Researcher: The target is the ANTAR domain-containing protein from Agrococcus jejuensis.

Target sequence: MSSAAGGPRHLSAAFVASMGLDGAAITTFASGPGAETMDASDAVSAGIDELQLDLGIGPGWDADARQTSVLVPDLAQDERWPALRDGCLALGSGALFAFPLAFGGMRIGAVTTYAVVPRTLDADQVARLAERSRSASMLLLLDTVREAERETSQNPRSRRTVHQATGMVLARFGLTPPDALALLQAHAFSVGSSVTQVAADIVEGRSRLLDPEPPATEEIGGELR

Starting minibinder: DDDDDDEEFAYFFDYFLYELYRNFGDPIEESGDPEELEDLLEPEVEAFMREYRRFRRRRRRRR

This is the structural model for those sequences.
Amino acid sequence: MSSAAGGPRHLSAAFVASMGLDGAAITTFASGPGAETMDASDAVSAGIDELQLDLGIGPGWDADARQTSVLVPDLAQDERWPALRDGCLALGSGALFAFPLAFGGMRIGAVTTYAVVPRTLDADQVARLAERSRSASMLLLLDTVREAERETSQNPRSRRTVHQATGMVLARFGLTPPDALALLQAHAFSVGSSVTQVAADIVEGRSRLLDPEPPATEEIGGELR
Amino acid sequence: DDDDDDEEFAYFFDYFLYELYRNFGDPIEESGDPEELEDLLEPEVEAFMREYRRFRRRRRRRR
Repeated sequence: MSSAAGGPRHLSAAFVASMGLDGAAITTFASGPGAETMDASDAVSAGIDELQLDLGIGPGWDADARQTSVLVPDLAQDERWPALRDGCLALGSGALFAFPLAFGGMRIGAVTTYAVVPRTLDADQVARLAERSRSASMLLLLDTVREAERETSQNPRSRRTVHQATGMVLARFGLTPPDALALLQAHAFSVGSSVTQVAADIVEGRSRLLDPEPPATEEIGGELR
Repeated sequence: DDDDDDEEFAYFFDYFLYELYRNFGDPIEESGDPEELEDLLEPEVEAFMREYRRFRRRRRRRR
């Protein structure tokens, strides 16, 4: 069955709407657990994306790496990725067009579109798809923001909340992640609380640990603030 | 060494998600003009990326 309700807002279908393209899939490449398909408009686009992920090559990978569109108007005549070409032709694709997904200089991944028959995109179409990729990138970021808020709100003593608080500490004091976590742990011990409770207090603004005070940069914990 | 940069970014990114929602939660939750929201948020993401790069440079230079 399709992805869970409340995920990406079917961005792939909206991405290609009214452009004379037959489908699209959105892939994240840049973050932690590895590349994955986030959304796909149809089975062909999902298959194209899966092939790129399995092979570790393709127009989506190149679009992300180079931060520019990668256009393949006649896949049968393209020699850049022979194994991908053969697989995508077998799926029924004659053309591929990939666009990087980025927002504000933060790289997210790529969207790969296809057409059943070979075709070109004119400059206006490329520009409009690039504009849509920026909007899709923002919407993906917003989904991440909303999910993070929901998770913290529903489970304020979660490991996510500890991760957030650790990020706030390392940013404030210029610490490495292990040192920031150690500071949190030391603070929790000193106030007789758990790390998860201290993290919740920090995230909700109930802790003075992060209060700005210039002289405290040389000390870890315990300084008045 | 090998994964330190990715781990640092992940923590810094969670800090940014918190900041973004705290400062822009109302426009983020409202159904508004996507173009206006893009114009509002893109400079914030740009500033975050500059802040992160500056954070990394300071830590590395001081070591």

Modeller: All structures and binding outcomes here are computed, not measured.

Researcher: What do the binder mutations Y21I, in helix 1, and F55Y, in helix 2, do?

Modeller: The variant is predicted to bind worse than the start, which remains the running best. Isoleucine keeps the tyrosine's contacts with target V145 and E149 and adds A148, while binder E29 comes near the like-charged E149. Y55 still rests on target L170 and G174 and adds a hydrogen bond to the L175 backbone.

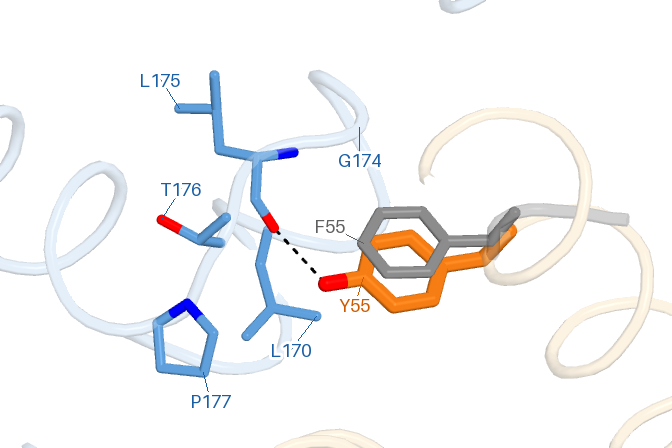
F55Y near target L170, G174 and L175, with the old side chain gray, the new one orange and target residues blue. Each close-up shows one of several predicted models, with close polar atoms joined by dashes; some don't hold up in repeat predictions, and the text doesn't count them.

Researcher: And F55Y with R50A, also in helix 2?

Modeller: This pair is predicted to be tolerated, so the start stays. Neither arginine nor alanine at 50 holds a contact with the target. Y55 again bonds to the target's L175 backbone, so an extra hydrogen bond need not mean a better design.

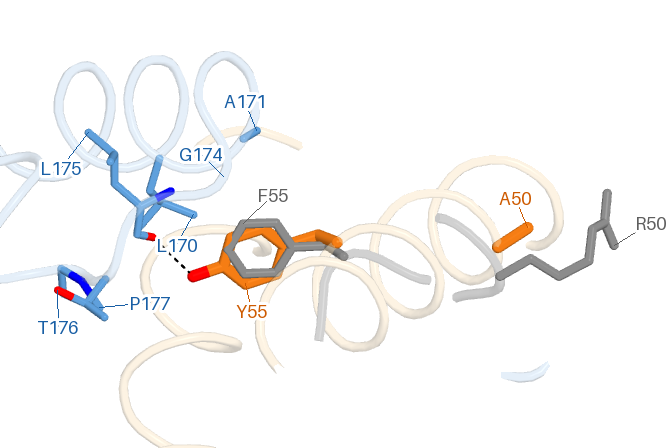
F55Y and R50A, with target L170, G174 and L175.

Researcher: What about Y18A in helix 1, with P34E and E38R in helix 2?

Modeller: Together they are predicted to boost binding, and all three enter the running best. Where proline only grazes target M138, E34 packs against it and hydrogen-bonds to S135. R38 keeps target F103 but gives up S135 and M138, trading a salt bridge with R134, now a like-charged neighbour, for one with E131. A18 loses the tyrosine's packing on target M168 and V203 and its bond to the V203 backbone. Helix 2 may make up for that, but no mutation can be credited separately.

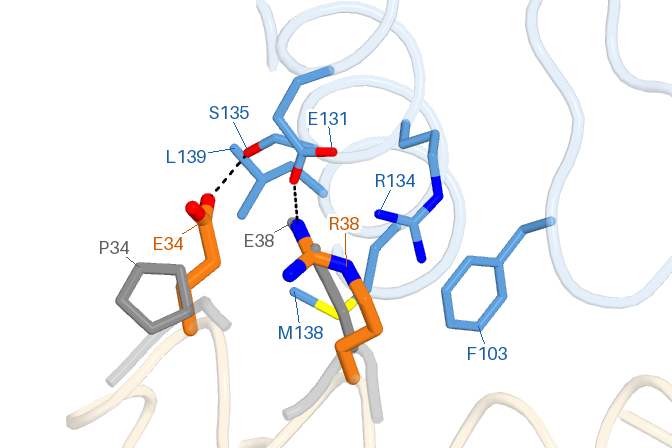
E38R and P34E beside target F103, E131, R134, S135 and M138.

Researcher: How does that design take L17A in helix 1, plus R58K and R62M near the C-terminus?

Modeller: The variant ranks lower and is dropped. L17 lies against target T144 and V145, whereas alanine scarcely reaches V145. K58 loses a faint touch on target F173 and G174, and M62 loses the arginine's hydrogen bond to the G174 backbone. Any of these losses could contribute.

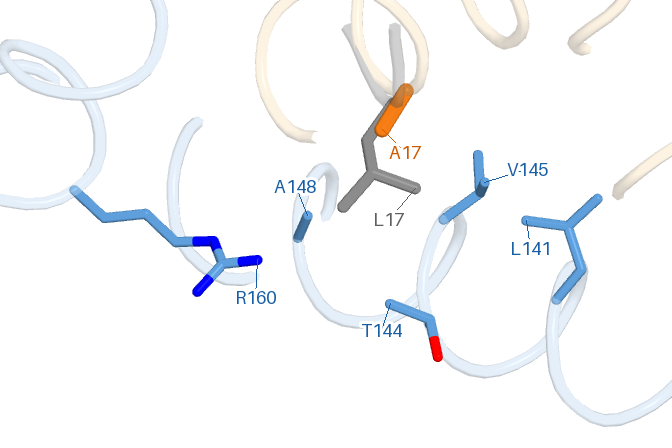
L17A facing target T144, V145 and A148.

Researcher: What happens with F12M, in helix 1, and F55Y?

Modeller: Predicted binding is about unchanged, and neither is kept. F12 covers target L170 and A171, but methionine here only brushes L170. Residue 55 moves from target L170 and G174 to T176 and P177, so new packing may offset what is lost.

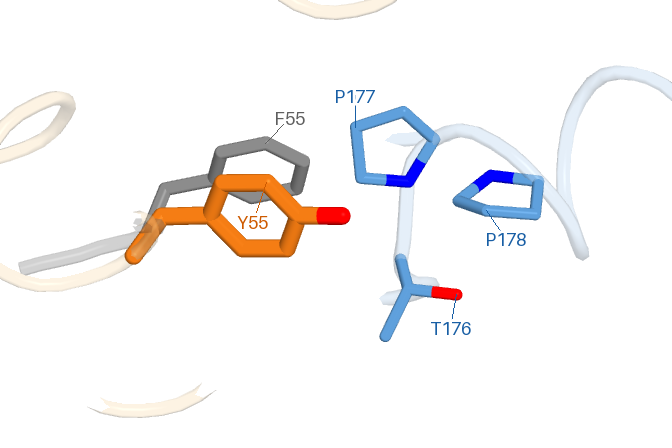
F55Y near target T176, P177 and P178, with the old binder laid onto the new pose.

Researcher: And Y15G, Y21I and E29N, all in helix 1?

Modeller: They are predicted to be tolerated, without replacing the running best. Glycine gives up the ring's packing on target G167, M168 and A171, while binder A18 and E19 settle against that region, possibly compensating. I21 exchanges target V145 for A148, keeping E149. Residue 29 goes from skimming target R146 to hydrogen-bonding with E149.

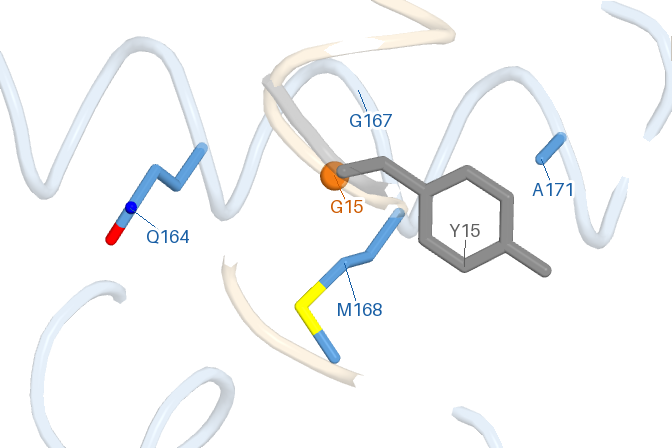
Y15G opposite target Q164, G167, M168 and A171.

Researcher: Suppose Y21I comes with R59Q, in helix 2?

Modeller: That is predicted to diminish binding, so neither is carried forward. I21 again swaps target V145 for A148, and binder E29 sits near target E149, where the two acids may repel. Residue 59 trades packing on target T176 for a hydrogen bond to the G174 backbone.

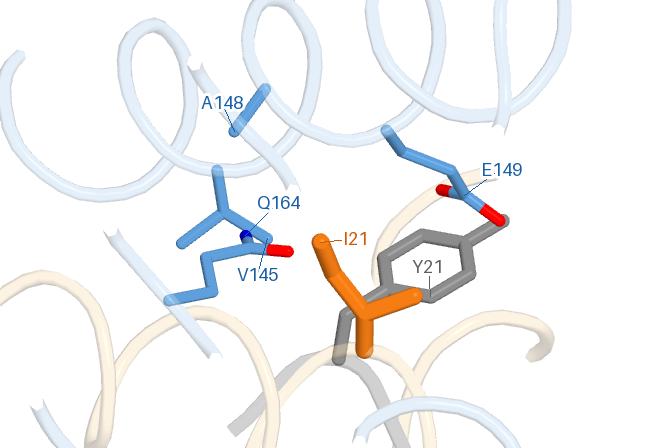
Y21I beside target V145, A148 and E149.

Researcher: What of D1S at the N-terminus, E29N, and E36L in helix 2?

Modeller: The set is predicted to be severely damaging and is discarded. The variant cannot be placed reliably on the target. In the running best, D1 and E36 have no stable target contact and E29 only grazes target R146, so the contacts do not explain the drop.

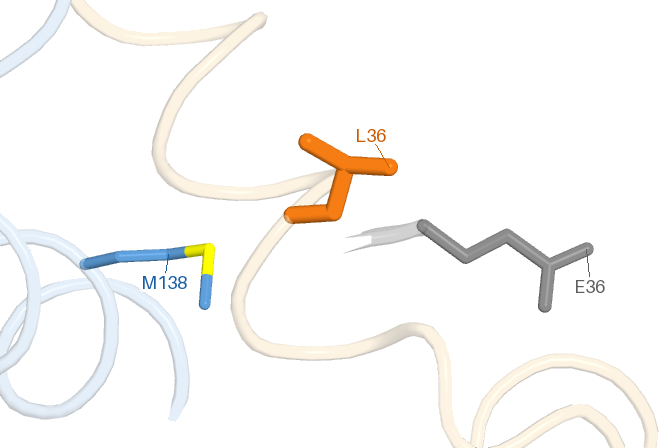
E36L near target M138, with the variant laid onto the earlier design's pose.

Researcher: How about F12M with G32D, in the loop between the helices?

Modeller: This pair is predicted to be advantageous and joins the running best. Methionine, flexible and hydrophobic, now holds target L170 and A171 as phenylalanine does. Residue 32 has no lasting target contact in either form. Binder D14 gains a backbone hydrogen bond with target Q164, and binder Y15 shifts from target A171 to Q164. Aspartate might restrain the loop, but its effect is not isolated.

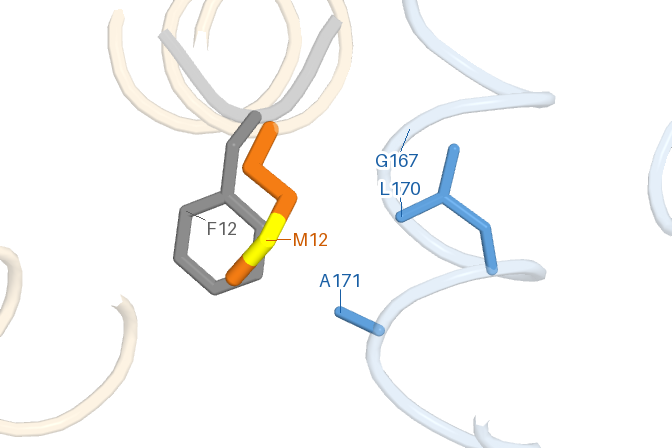
F12M against target G167, L170 and A171.

Researcher: On that background, what do Y21I, R59Q and the N-terminal loop mutation D3E do?

Modeller: The variant ranks lower, and the running best stands. Residue 3 engages the target in neither form, and Q59 turns a faint contact into a bond to the target's G174 backbone. I21 adds target A148 while keeping V145 and E149, so losing V145 cannot be the general explanation. Binder E29 again approaches target E149, and binder D14 loses its backbone bond with target Q164.

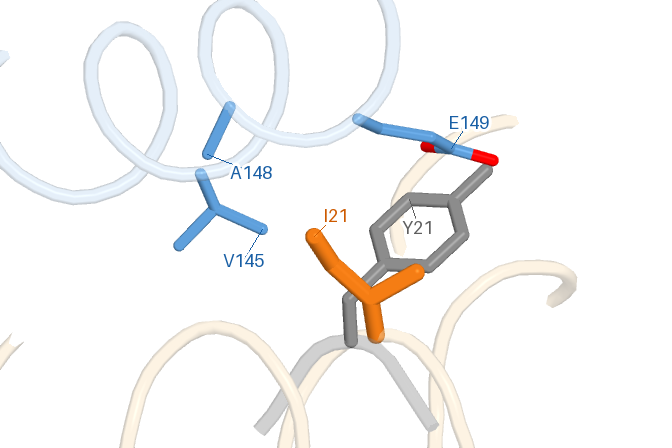
Y21I with target V145, A148 and E149.

Researcher: And E8A, early in helix 1, with Y15G and F55Y?

Modeller: They rank about level with the running best and are not adopted. A8 nearly lets go of target L170 and P177, and G15 loses packing on target Q164, G167 and M168. In possible compensation, binder A18 and E19 meet target Q164 and M168, and Y55 exchanges target A171 for packing and a hydrogen bond at L175.

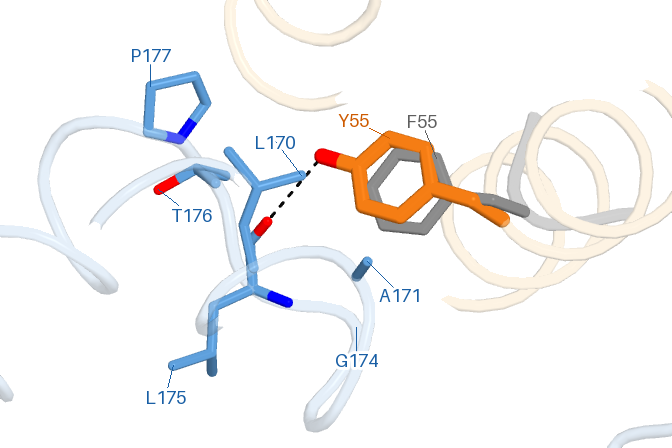
F55Y among target L170, A171, G174 and L175.

Researcher: What if E8A and Y15G come with Y21I instead?

Modeller: This version is predicted to bind worse and is set aside. A8 and G15 shed the same contacts, while I21 leaves target V145 for A148. The comparison casts suspicion on Y21I, though F55Y is also absent.

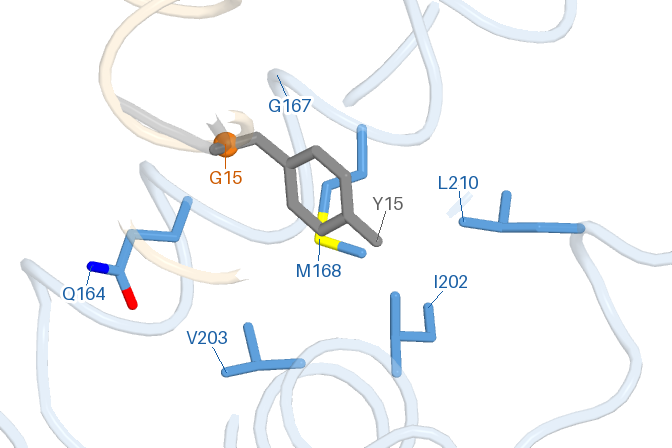
Y15G near target Q164, G167, M168 and V203.

Researcher: How do Y21I and F55Y fare with Y52F, in helix 2?

Modeller: They are predicted to be damaging, so nothing changes. Neither ring at 52 has a steady target partner, and Y55 trades target A171 for the L175 backbone bond. Both I21 and binder L20 come off target V145, and binder E29 nears target E149. Perhaps the short, branched isoleucine seats this end of the helix differently from a flat ring.

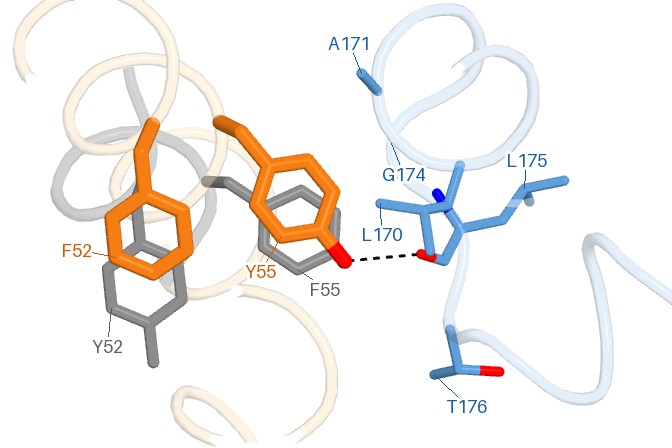
F55Y and Y52F, with target L170, A171, G174 and L175.

Researcher: And just Y21I with E29N?

Modeller: The pair ranks lower and is not kept. I21 moves from target V145 to A148, and neutral N29 replaces a light touch on target R146 with a hydrogen bond to E149. Repulsion between the acids therefore cannot be the whole problem in Y21I variants.

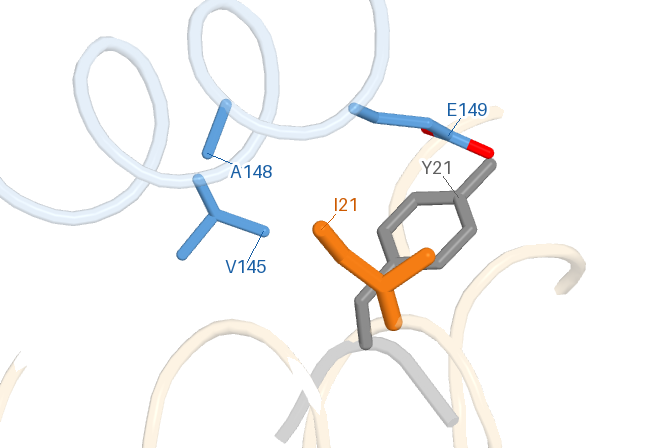
Y21I alongside target V145, A148 and E149.

Researcher: What comes of Y15F and I28M in helix 1, with V45I in helix 2?

Modeller: The variant is predicted to bind far worse, leaving the running best in place. F15 keeps its partners and adds target V203. M28 keeps target L142 and the backbone bond with R146, adding V145. I45 stays on target F103 and G104 but exchanges M106 for L141. Its extra bulk may fit poorly, yet these modest contact changes do not account for so large a fall.

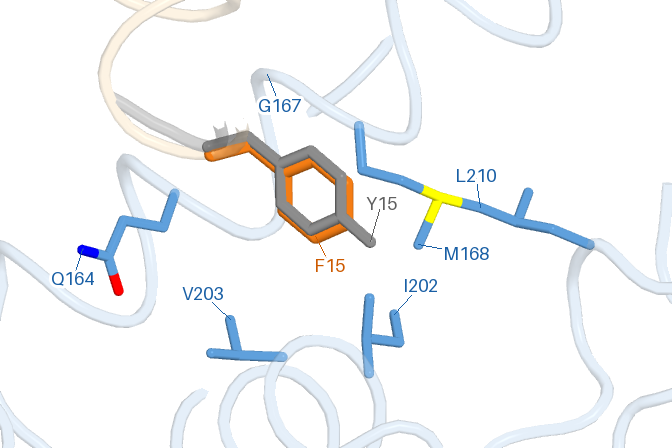
Y15F against target Q164, G167, M168 and V203.

Researcher: And Y15G with L37Q and L41I, both in helix 2?

Modeller: These are predicted to diminish binding greatly and are rejected. No dependable bound structure emerges. In the running best, L37 rests on target M138, L41 on target F103 and L142, and Y15 on target Q164, G167 and M168. Since Y15G appears in tolerated variants, making one leucine polar and reshaping the other is the likelier cause.

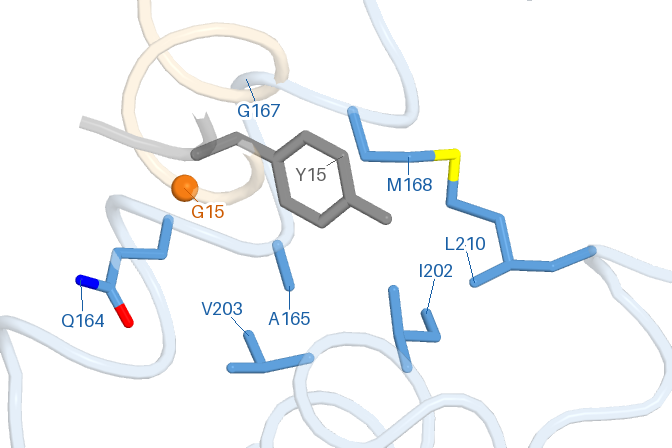
Y15G near target Q164, G167 and M168, with the variant laid onto the earlier design's pose.

Researcher: Which design is best overall?

Modeller: The one carrying F12M, Y18A, G32D, P34E and E38R. It ranks higher than the start, and its interface is predicted with confidence.

Final sequence: DDDDDDEEFAYMFDYFLAELYRNFGDPIEESDDEEELRDLLEPEVEAFMREYRRFRRRRRRRR

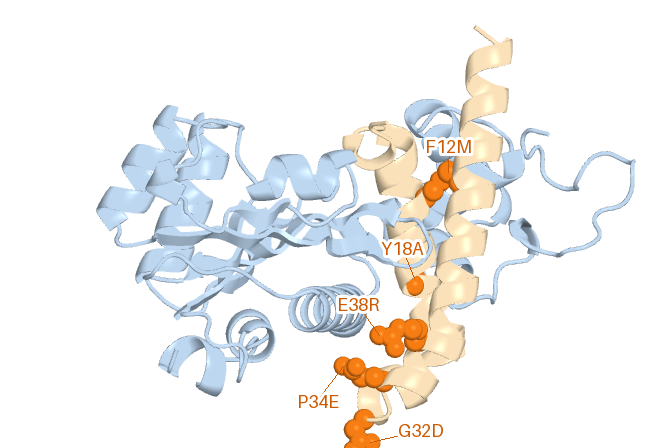
The whole final complex, with the target pale blue, the binder pale orange and side chains that differ from the start as orange spheres.

Researcher: What does this target want from a binder?

Modeller: The predictions favor hydrophobic packing from both helices, edged with polar contacts, although the mutations come in groups and single-site preferences are inferences. In helix 1, binder Y11 and M12 cover target L170, binder F13 meets target M106, and acidic binder D14 pairs with target R160 and H163. Leucine at 17 and tyrosine at 21 suit the surface around target V145. Large rings at binder 15 and 18 appear dispensable.

In helix 2, the predictions favor keeping L37, L41 and V45 against the patch formed by target F103, M106, M138 and L142. Beside them, glutamate at 34 bonds to target S135 and arginine at 38 lies on target F103. Either phenylalanine or tyrosine seems acceptable at 55.

They disfavor combinations that shrink binder L17, disturb L37 and L41, or reshape I28 and V45, as well as D1S, E29N and E36L together. Y21I is also best avoided, since every variant carrying it ranks lower except one that comes out about level.